A nanobody against a Caballeronia response regulator receiver protein

The site on this response regulator receiver protein from Caballeronia posed a problem of mixed chemistry. Acidic side chains, which are costly to bury without a partner, lay beside a largely nonpolar patch of helix, and a nanobody had to accommodate both. All structures and binding outcomes here were computed, and none was measured.

Target sequence, possibly one domain of the protein: MPGLWTDRLFDRVSPPVVVFIVDDDIAGAQALSTVLVIEGYRTTVVDGGQAAFETPAASTPHVVVLDIEMPECDGYAVPAAMRGSGRFGSTPIIAYTSLAEADVMERGKQAQIDAFCRKGTSIRPLLDLIEHVAPIIQGLTGEG

Starting nanobody: EVQLVESGGGLVQAGGSLRLSCVASGITISNTFLAWYRQPPGNERDWVATIYKDSTYYADSVKGRFTVSRDNAKNTLYLQMNSLEPEDTATYYCWDSKNRIWGQGTLVTVSS

Residues are numbered sequentially along each chain, not by an antibody scheme. In each trial, a script made substitutions in the incumbent, the best design up to that point, and the variant was compared with it. Substitutions always refer to the binder.

Trial 1. Y52E and Y57S changed CDR2 tyrosines that lay against the target's Ala81 and its Ala77 and Ala80, respectively. S97L changed a CDR3 serine that hydrogen-bonded to target Gln50 and touched Glu72. The set was predicted to be very harmful, and the starting design stayed. No reliable binding geometry emerged, perhaps because small or charged side chains covered the alanines poorly.

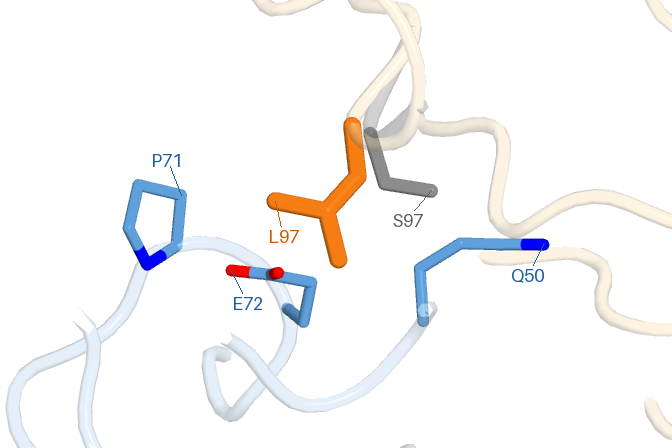
S97L on the earlier pose near Gln50, Pro71 and Glu72, with the old side chain gray, the new one orange and target residues blue. Throughout, dashed lines are the polar contacts of just the one model drawn; some don't hold up in repeat predictions, and the text doesn't count them.

Trial 2. Y52F and Y57W changed the same tyrosines over the target's alanines, while K98R replaced a CDR3 lysine that touched target Gln50 and formed a salt bridge with Glu54. The result was a large predicted gain, and all three were carried forward. Phe52 reached target Phe53 as well as Ala81, Trp57 covered Ala77 and Ala80, and Arg98 kept the salt bridge. A broader ring plausibly buried the alanines better, though no substitution could be credited alone.

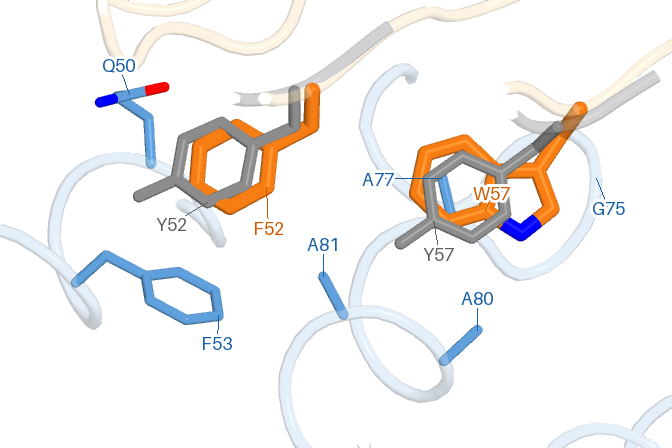
Y57W and Y52F beside target Phe53, Ala77, Ala80 and Ala81.

Trial 3. L34V shortened a CDR1 residue with no steady target contact, F52Y added a hydroxyl to the ring on target Phe53 and Ala81, and S97N enlarged the serine bonded to Gln50. A large predicted loss followed, with no dependable pose. Tyr52 had been accommodated in the starting design, so crowding at 97 or altered support for CDR1 seemed likelier causes.

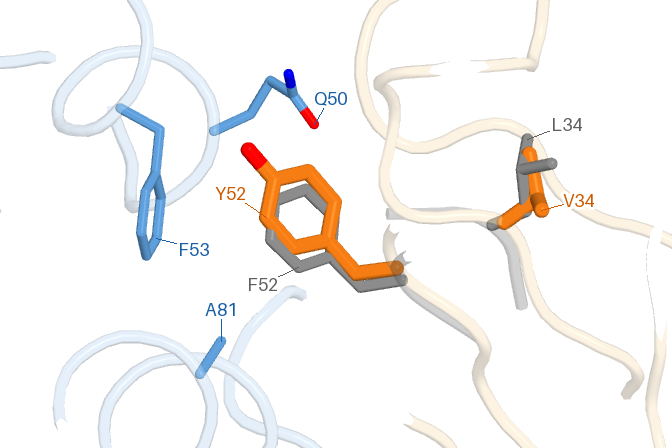
F52Y and L34V, with target Gln50, Phe53 and Ala81.

Trial 4. F33G removed a CDR1 ring that contacted target Gln50, Phe53, Glu72, Ala77, Val78 and Ala81. T50Y enlarged a CDR2 threonine on Ala77, and R100T replaced a CDR3 arginine paired with Asp47. Together they were predicted to be strongly harmful, and the binder could not be placed with confidence. Glycine probably left a hole at the center of the interface, although the other changes may have contributed.

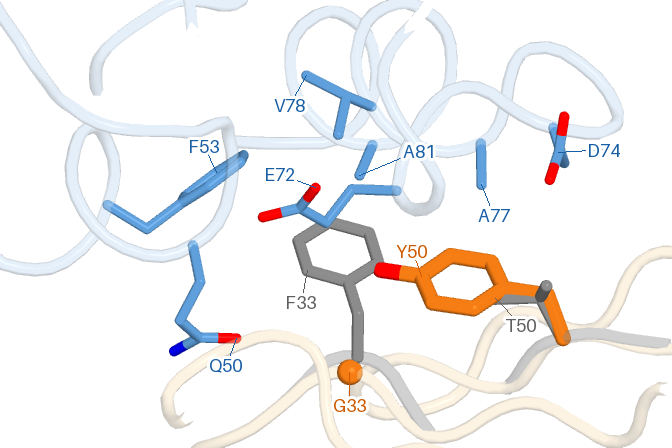
F33G and T50Y on the earlier pose, near target Phe53, Ala77 and Val78.

Trial 5. T50Y again enlarged the threonine on target Ala77, W57V shrank the ring over Ala77 and Ala80, and R100E reversed the charge facing Asp47. The predicted loss was large, and the pose was uncertain. A glutamate would be expected to repel the target's nearby carboxylates, and tyrosine may not have fitted at 50.

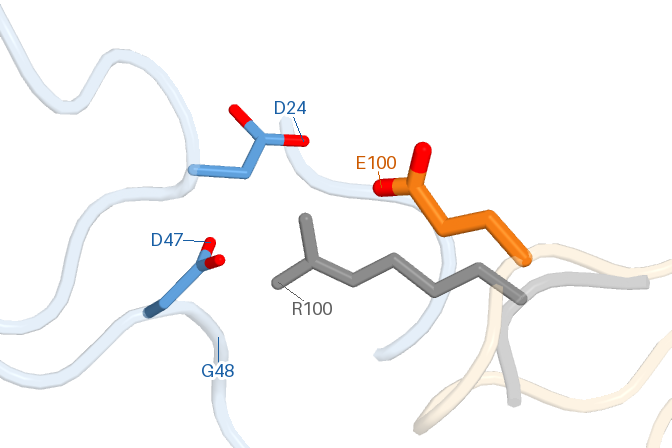
R100E on the earlier pose, near target Asp24, Asp47 and Gly48.

Trial 6. T32I in CDR1 and S97A in CDR3 each removed a hydroxyl from a residue hydrogen-bonded to target Gln50, while F52Y changed the ring on Phe53 and Ala81. The combination was predicted to be helpful and became the incumbent. Ile32 and Ala97 both rested against Gln50, Ala97 also touched Glu72, and Tyr52 kept only Ala81. Elsewhere, the binder's Tyr37 gained packing against target Pro71, and its Arg100 left Asp47, pairing instead with Asp24 and Glu72. Close nonpolar contact around Gln50 may have compensated for the lost hydrogen bonds.

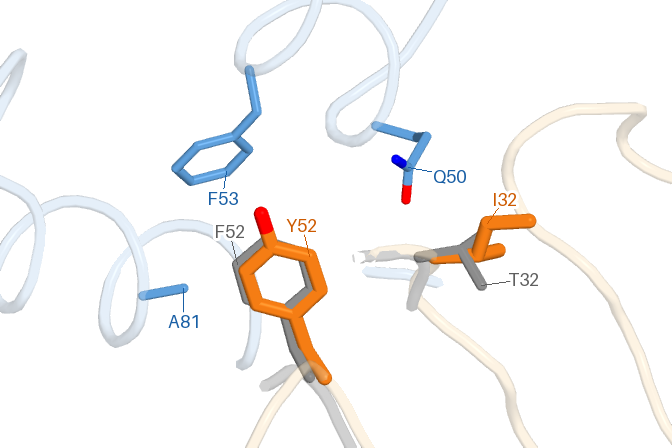
F52Y and T32I beside target Gln50, Phe53 and Ala81.

Trial 7. I32V trimmed the residue on target Gln50, Y52T removed the ring on Ala81, and A97Y put a ring where alanine met Gln50 and Glu72. This was predicted to be very harmful, and no trustworthy complex resulted. Tyrosine was plausibly too bulky for position 97, while the smaller residues offered less surface.

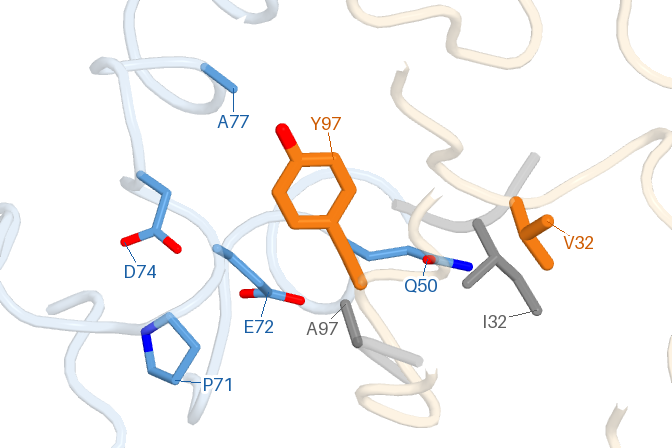
A97Y and I32V among target Gln50, Pro71, Glu72 and Asp74.

Trial 8. I32V and A97R changed the residues flanking target Gln50, and T50L changed a threonine that only grazed Asp74 and Ala77. The outcome was a large predicted loss without a settled pose. Arginine might have complemented target Glu72 in charge, but there may have been no room for it.

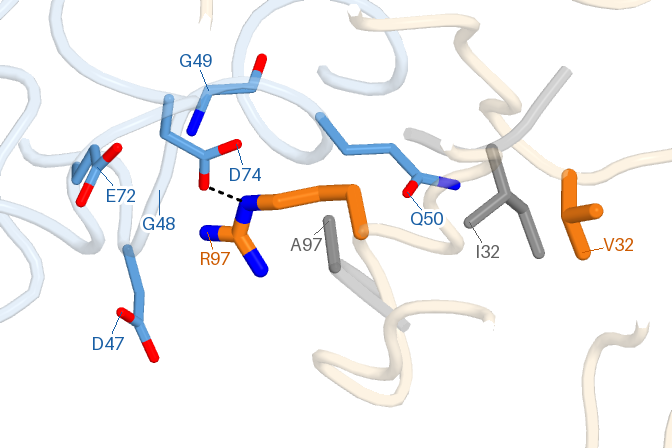
A97R and I32V near target Asp47, Gln50, Glu72 and Asp74.

Trial 9. W57Y restored the original ring over target Ala77 and Ala80, A97D placed an acid beside Glu72, and R98S removed the partner of Glu54. The variant showed a large predicted loss and could not be positioned reliably. Adding a negative charge while removing a positive one probably suited this acidic surface poorly.

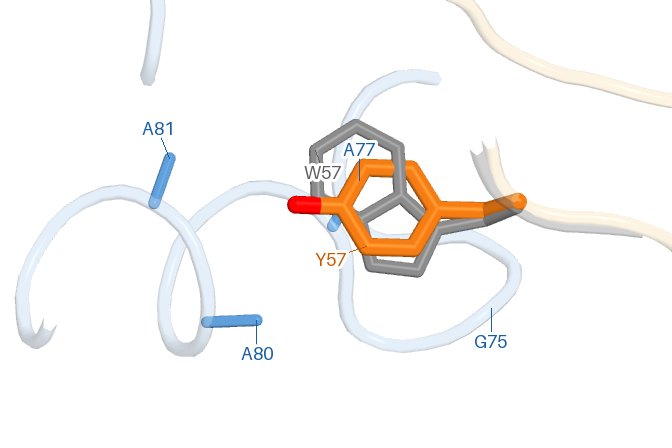
W57Y on the earlier pose, over target Ala77, Ala80 and Ala81.

Trial 10. I32Q put an amide against target Gln50, W57Y narrowed the ring over Ala77 and Ala80, and W95V replaced the CDR3 tryptophan on Pro71 and Glu72. These were predicted to be strongly harmful, leaving the binding mode unresolved. Aromatic rings stack well on proline, and valine was unlikely to replace that contact.

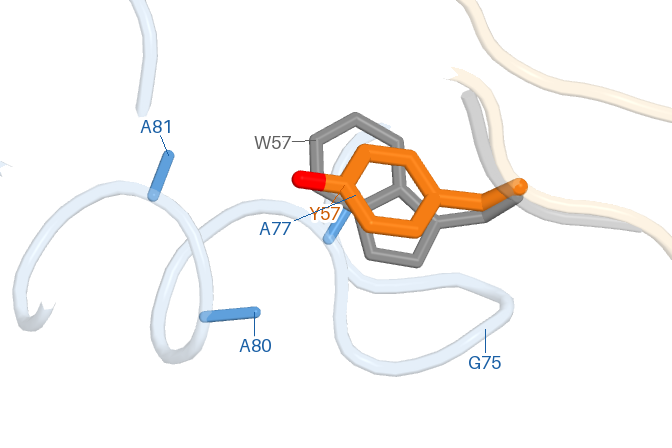
W57Y on the earlier pose, with target Gly75, Ala77 and Ala80.

Trial 11. I32T restored the original residue at target Gln50, A97T added a branched side chain by Gln50 and Glu72, and R98G removed the arginine paired with Glu54. A large loss was predicted, with no credible pose. Since Thr32 had served in earlier incumbents, suspicion fell on bulk at 97, the missing salt bridge or a looser CDR3.

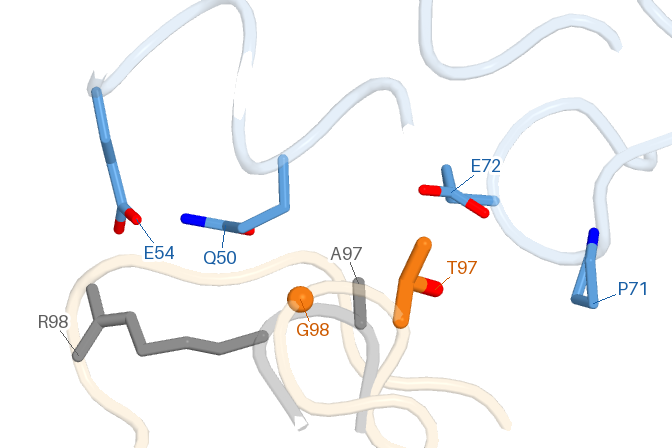
A97T and R98G on the earlier pose, near target Gln50, Glu54 and Glu72.

Trial 12. I32M changed the residue on target Gln50, F33L replaced the central ring between Phe53 and Val78, and Y52D brought an acid to Ala81. The trio was predicted to be very harmful and gave no dependable geometry. Leucine may have underfilled the space left by phenylalanine, and aspartate was a poor match for a methyl group.

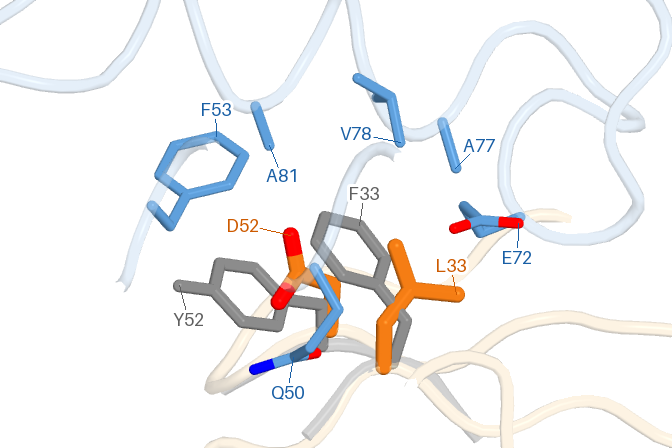
F33L and Y52D on the earlier pose, near target Phe53, Val78 and Ala81.

Trial 13. I32S shrank the residue on target Gln50, F33W enlarged the central ring against Phe53 and Val78, and R98L removed the charge facing Glu54. Here the predicted loss was large and the placement uncertain. Tryptophan may have overfilled the site, though the forfeited salt bridge was an equally plausible cause.

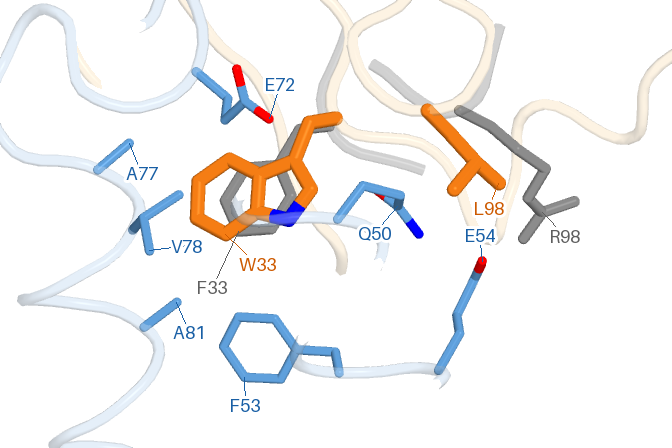
F33W and R98L on the earlier pose, near target Phe53, Glu54 and Val78.

Trial 14. F33E, Y52G and W95R replaced the rings covering the target's central patch, Ala81 and Pro71, respectively. They were predicted to be strongly harmful. The binder adopted a different pose, in which Glu33 and Gly52 made no steady contact and Arg95 merely brushed target Glu39. Losing so much aromatic surface probably left too little to hold the original site.

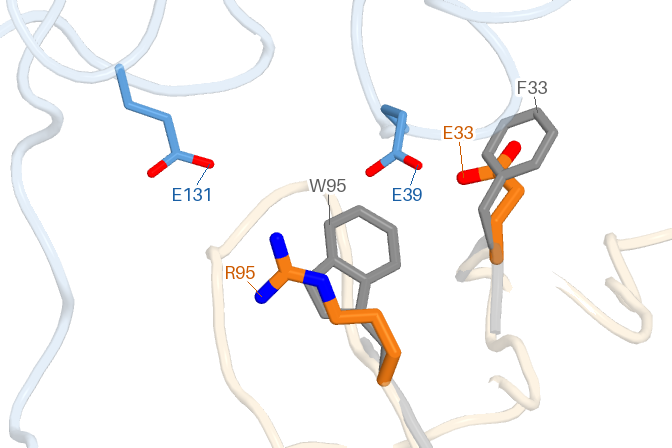
F33E and W95R, with the earlier binder laid onto the new pose and target Glu39 and Glu131 drawn.

Trial 15. F33Y added a hydroxyl to the central ring, T50N changed the threonine grazing target Asp74 and Ala77, and R100N neutralized the partner of Asp24 and Glu72. The result was a large predicted loss, with no firm pose. Burying a hydroxyl and giving up salt bridges could each have been costly.

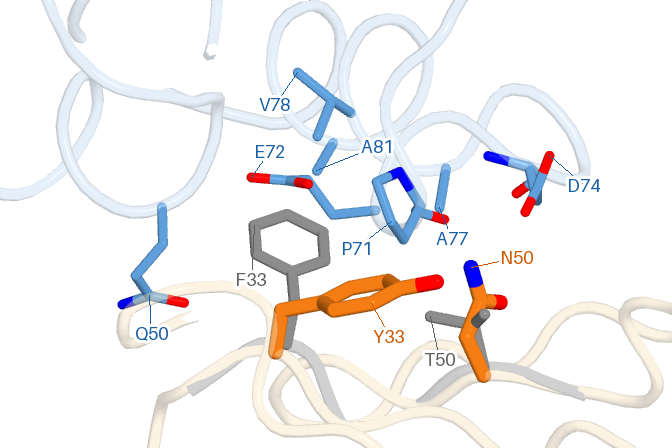
F33Y and T50N on the earlier pose, near target Asp74, Ala77 and Val78.

Trial 16. Y52I replaced the ring on target Ala81, A97T enlarged the alanine by Gln50 and Glu72, and R100H changed the arginine paired with Asp24 and Glu72. The set was predicted to be very harmful, and the complex was poorly defined. Histidine, shorter and mostly neutral, probably could not stand in for arginine, and threonine may have crowded position 97.

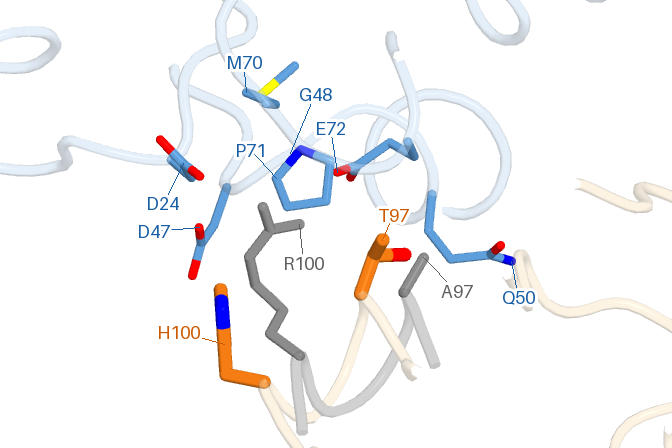
R100H and A97T on the earlier pose, near target Asp24, Gln50 and Glu72.

Trial 17. N31S changed a CDR1 residue whose hydrogen bond to target Gln50 ran through the backbone, I32Y enlarged its neighbor on Gln50, and W57V shrank the ring over Ala77 and Ala80. The predicted loss was large. Ser31 and Tyr32 kept their Gln50 contacts, while Val57 touched Gly75 and Ala77 but not Ala80. The binder's Tyr37 lost target Pro71 and its Phe33 lost Glu72, although Tyr52, Ser55 and Arg98 gained contacts. A small shift in seating may have been responsible, but the contacts did not fully explain so large a loss.

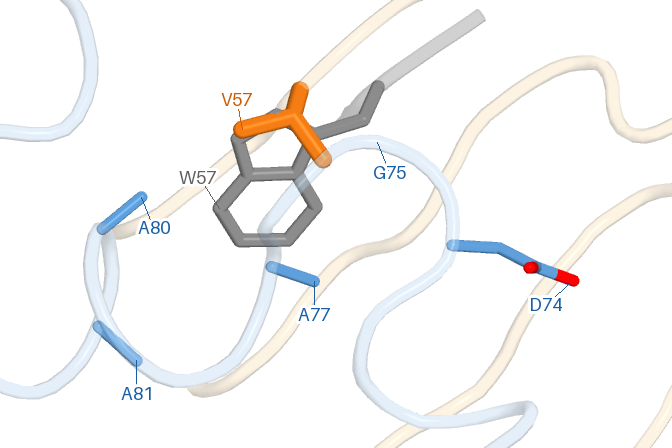
W57V beside target Gly75, Ala77 and Ala80.

The best design overall came from trial 6 and carried T32I, Y57W, S97A and K98R, with position 52 back at tyrosine. It was a large predicted gain over the start, and its interface was modelled with confidence.

Final nanobody: EVQLVESGGGLVQAGGSLRLSCVASGITISNIFLAWYRQPPGNERDWVATIYKDSTWYADSVKGRFTVSRDNAKNTLYLQMNSLEPEDTATYYCWDARNRIWGQGTLVTVSS

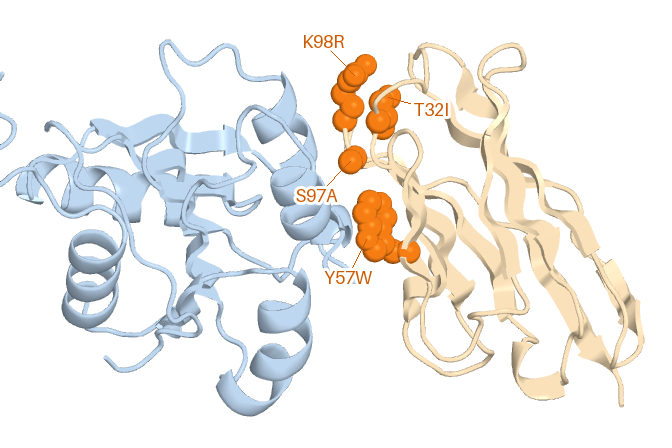
The final complex, with the target pale blue, the binder pale orange and side chains that differ from the start as orange spheres.

Because substitutions always came in groups, what this target wants could only be inferred. The predictions favored an aromatic core: binder Phe33 against target Phe53, Ala77, Val78 and Ala81, tryptophan at 57 over Ala77 and Ala80, tyrosine or phenylalanine at 52, and Trp95 on Pro71. The framework's Tyr37 and Trp47 contacted target Asp74 but were never varied.

Around target Gln50, the predictions favored backbone hydrogen bonds from binder positions 31 and 33, with isoleucine at 32 and alanine at 97. At the acidic rim, they favored arginine at 98 for target Glu54 and at 100 for Asp24 and Glu72. The changes to avoid, each seen only in variants with large predicted losses, were replacing Phe33 or Thr50, removing the rings at 52, 57 or 95, putting anything larger than serine at 97, and giving up the positive charge at 98 or 100.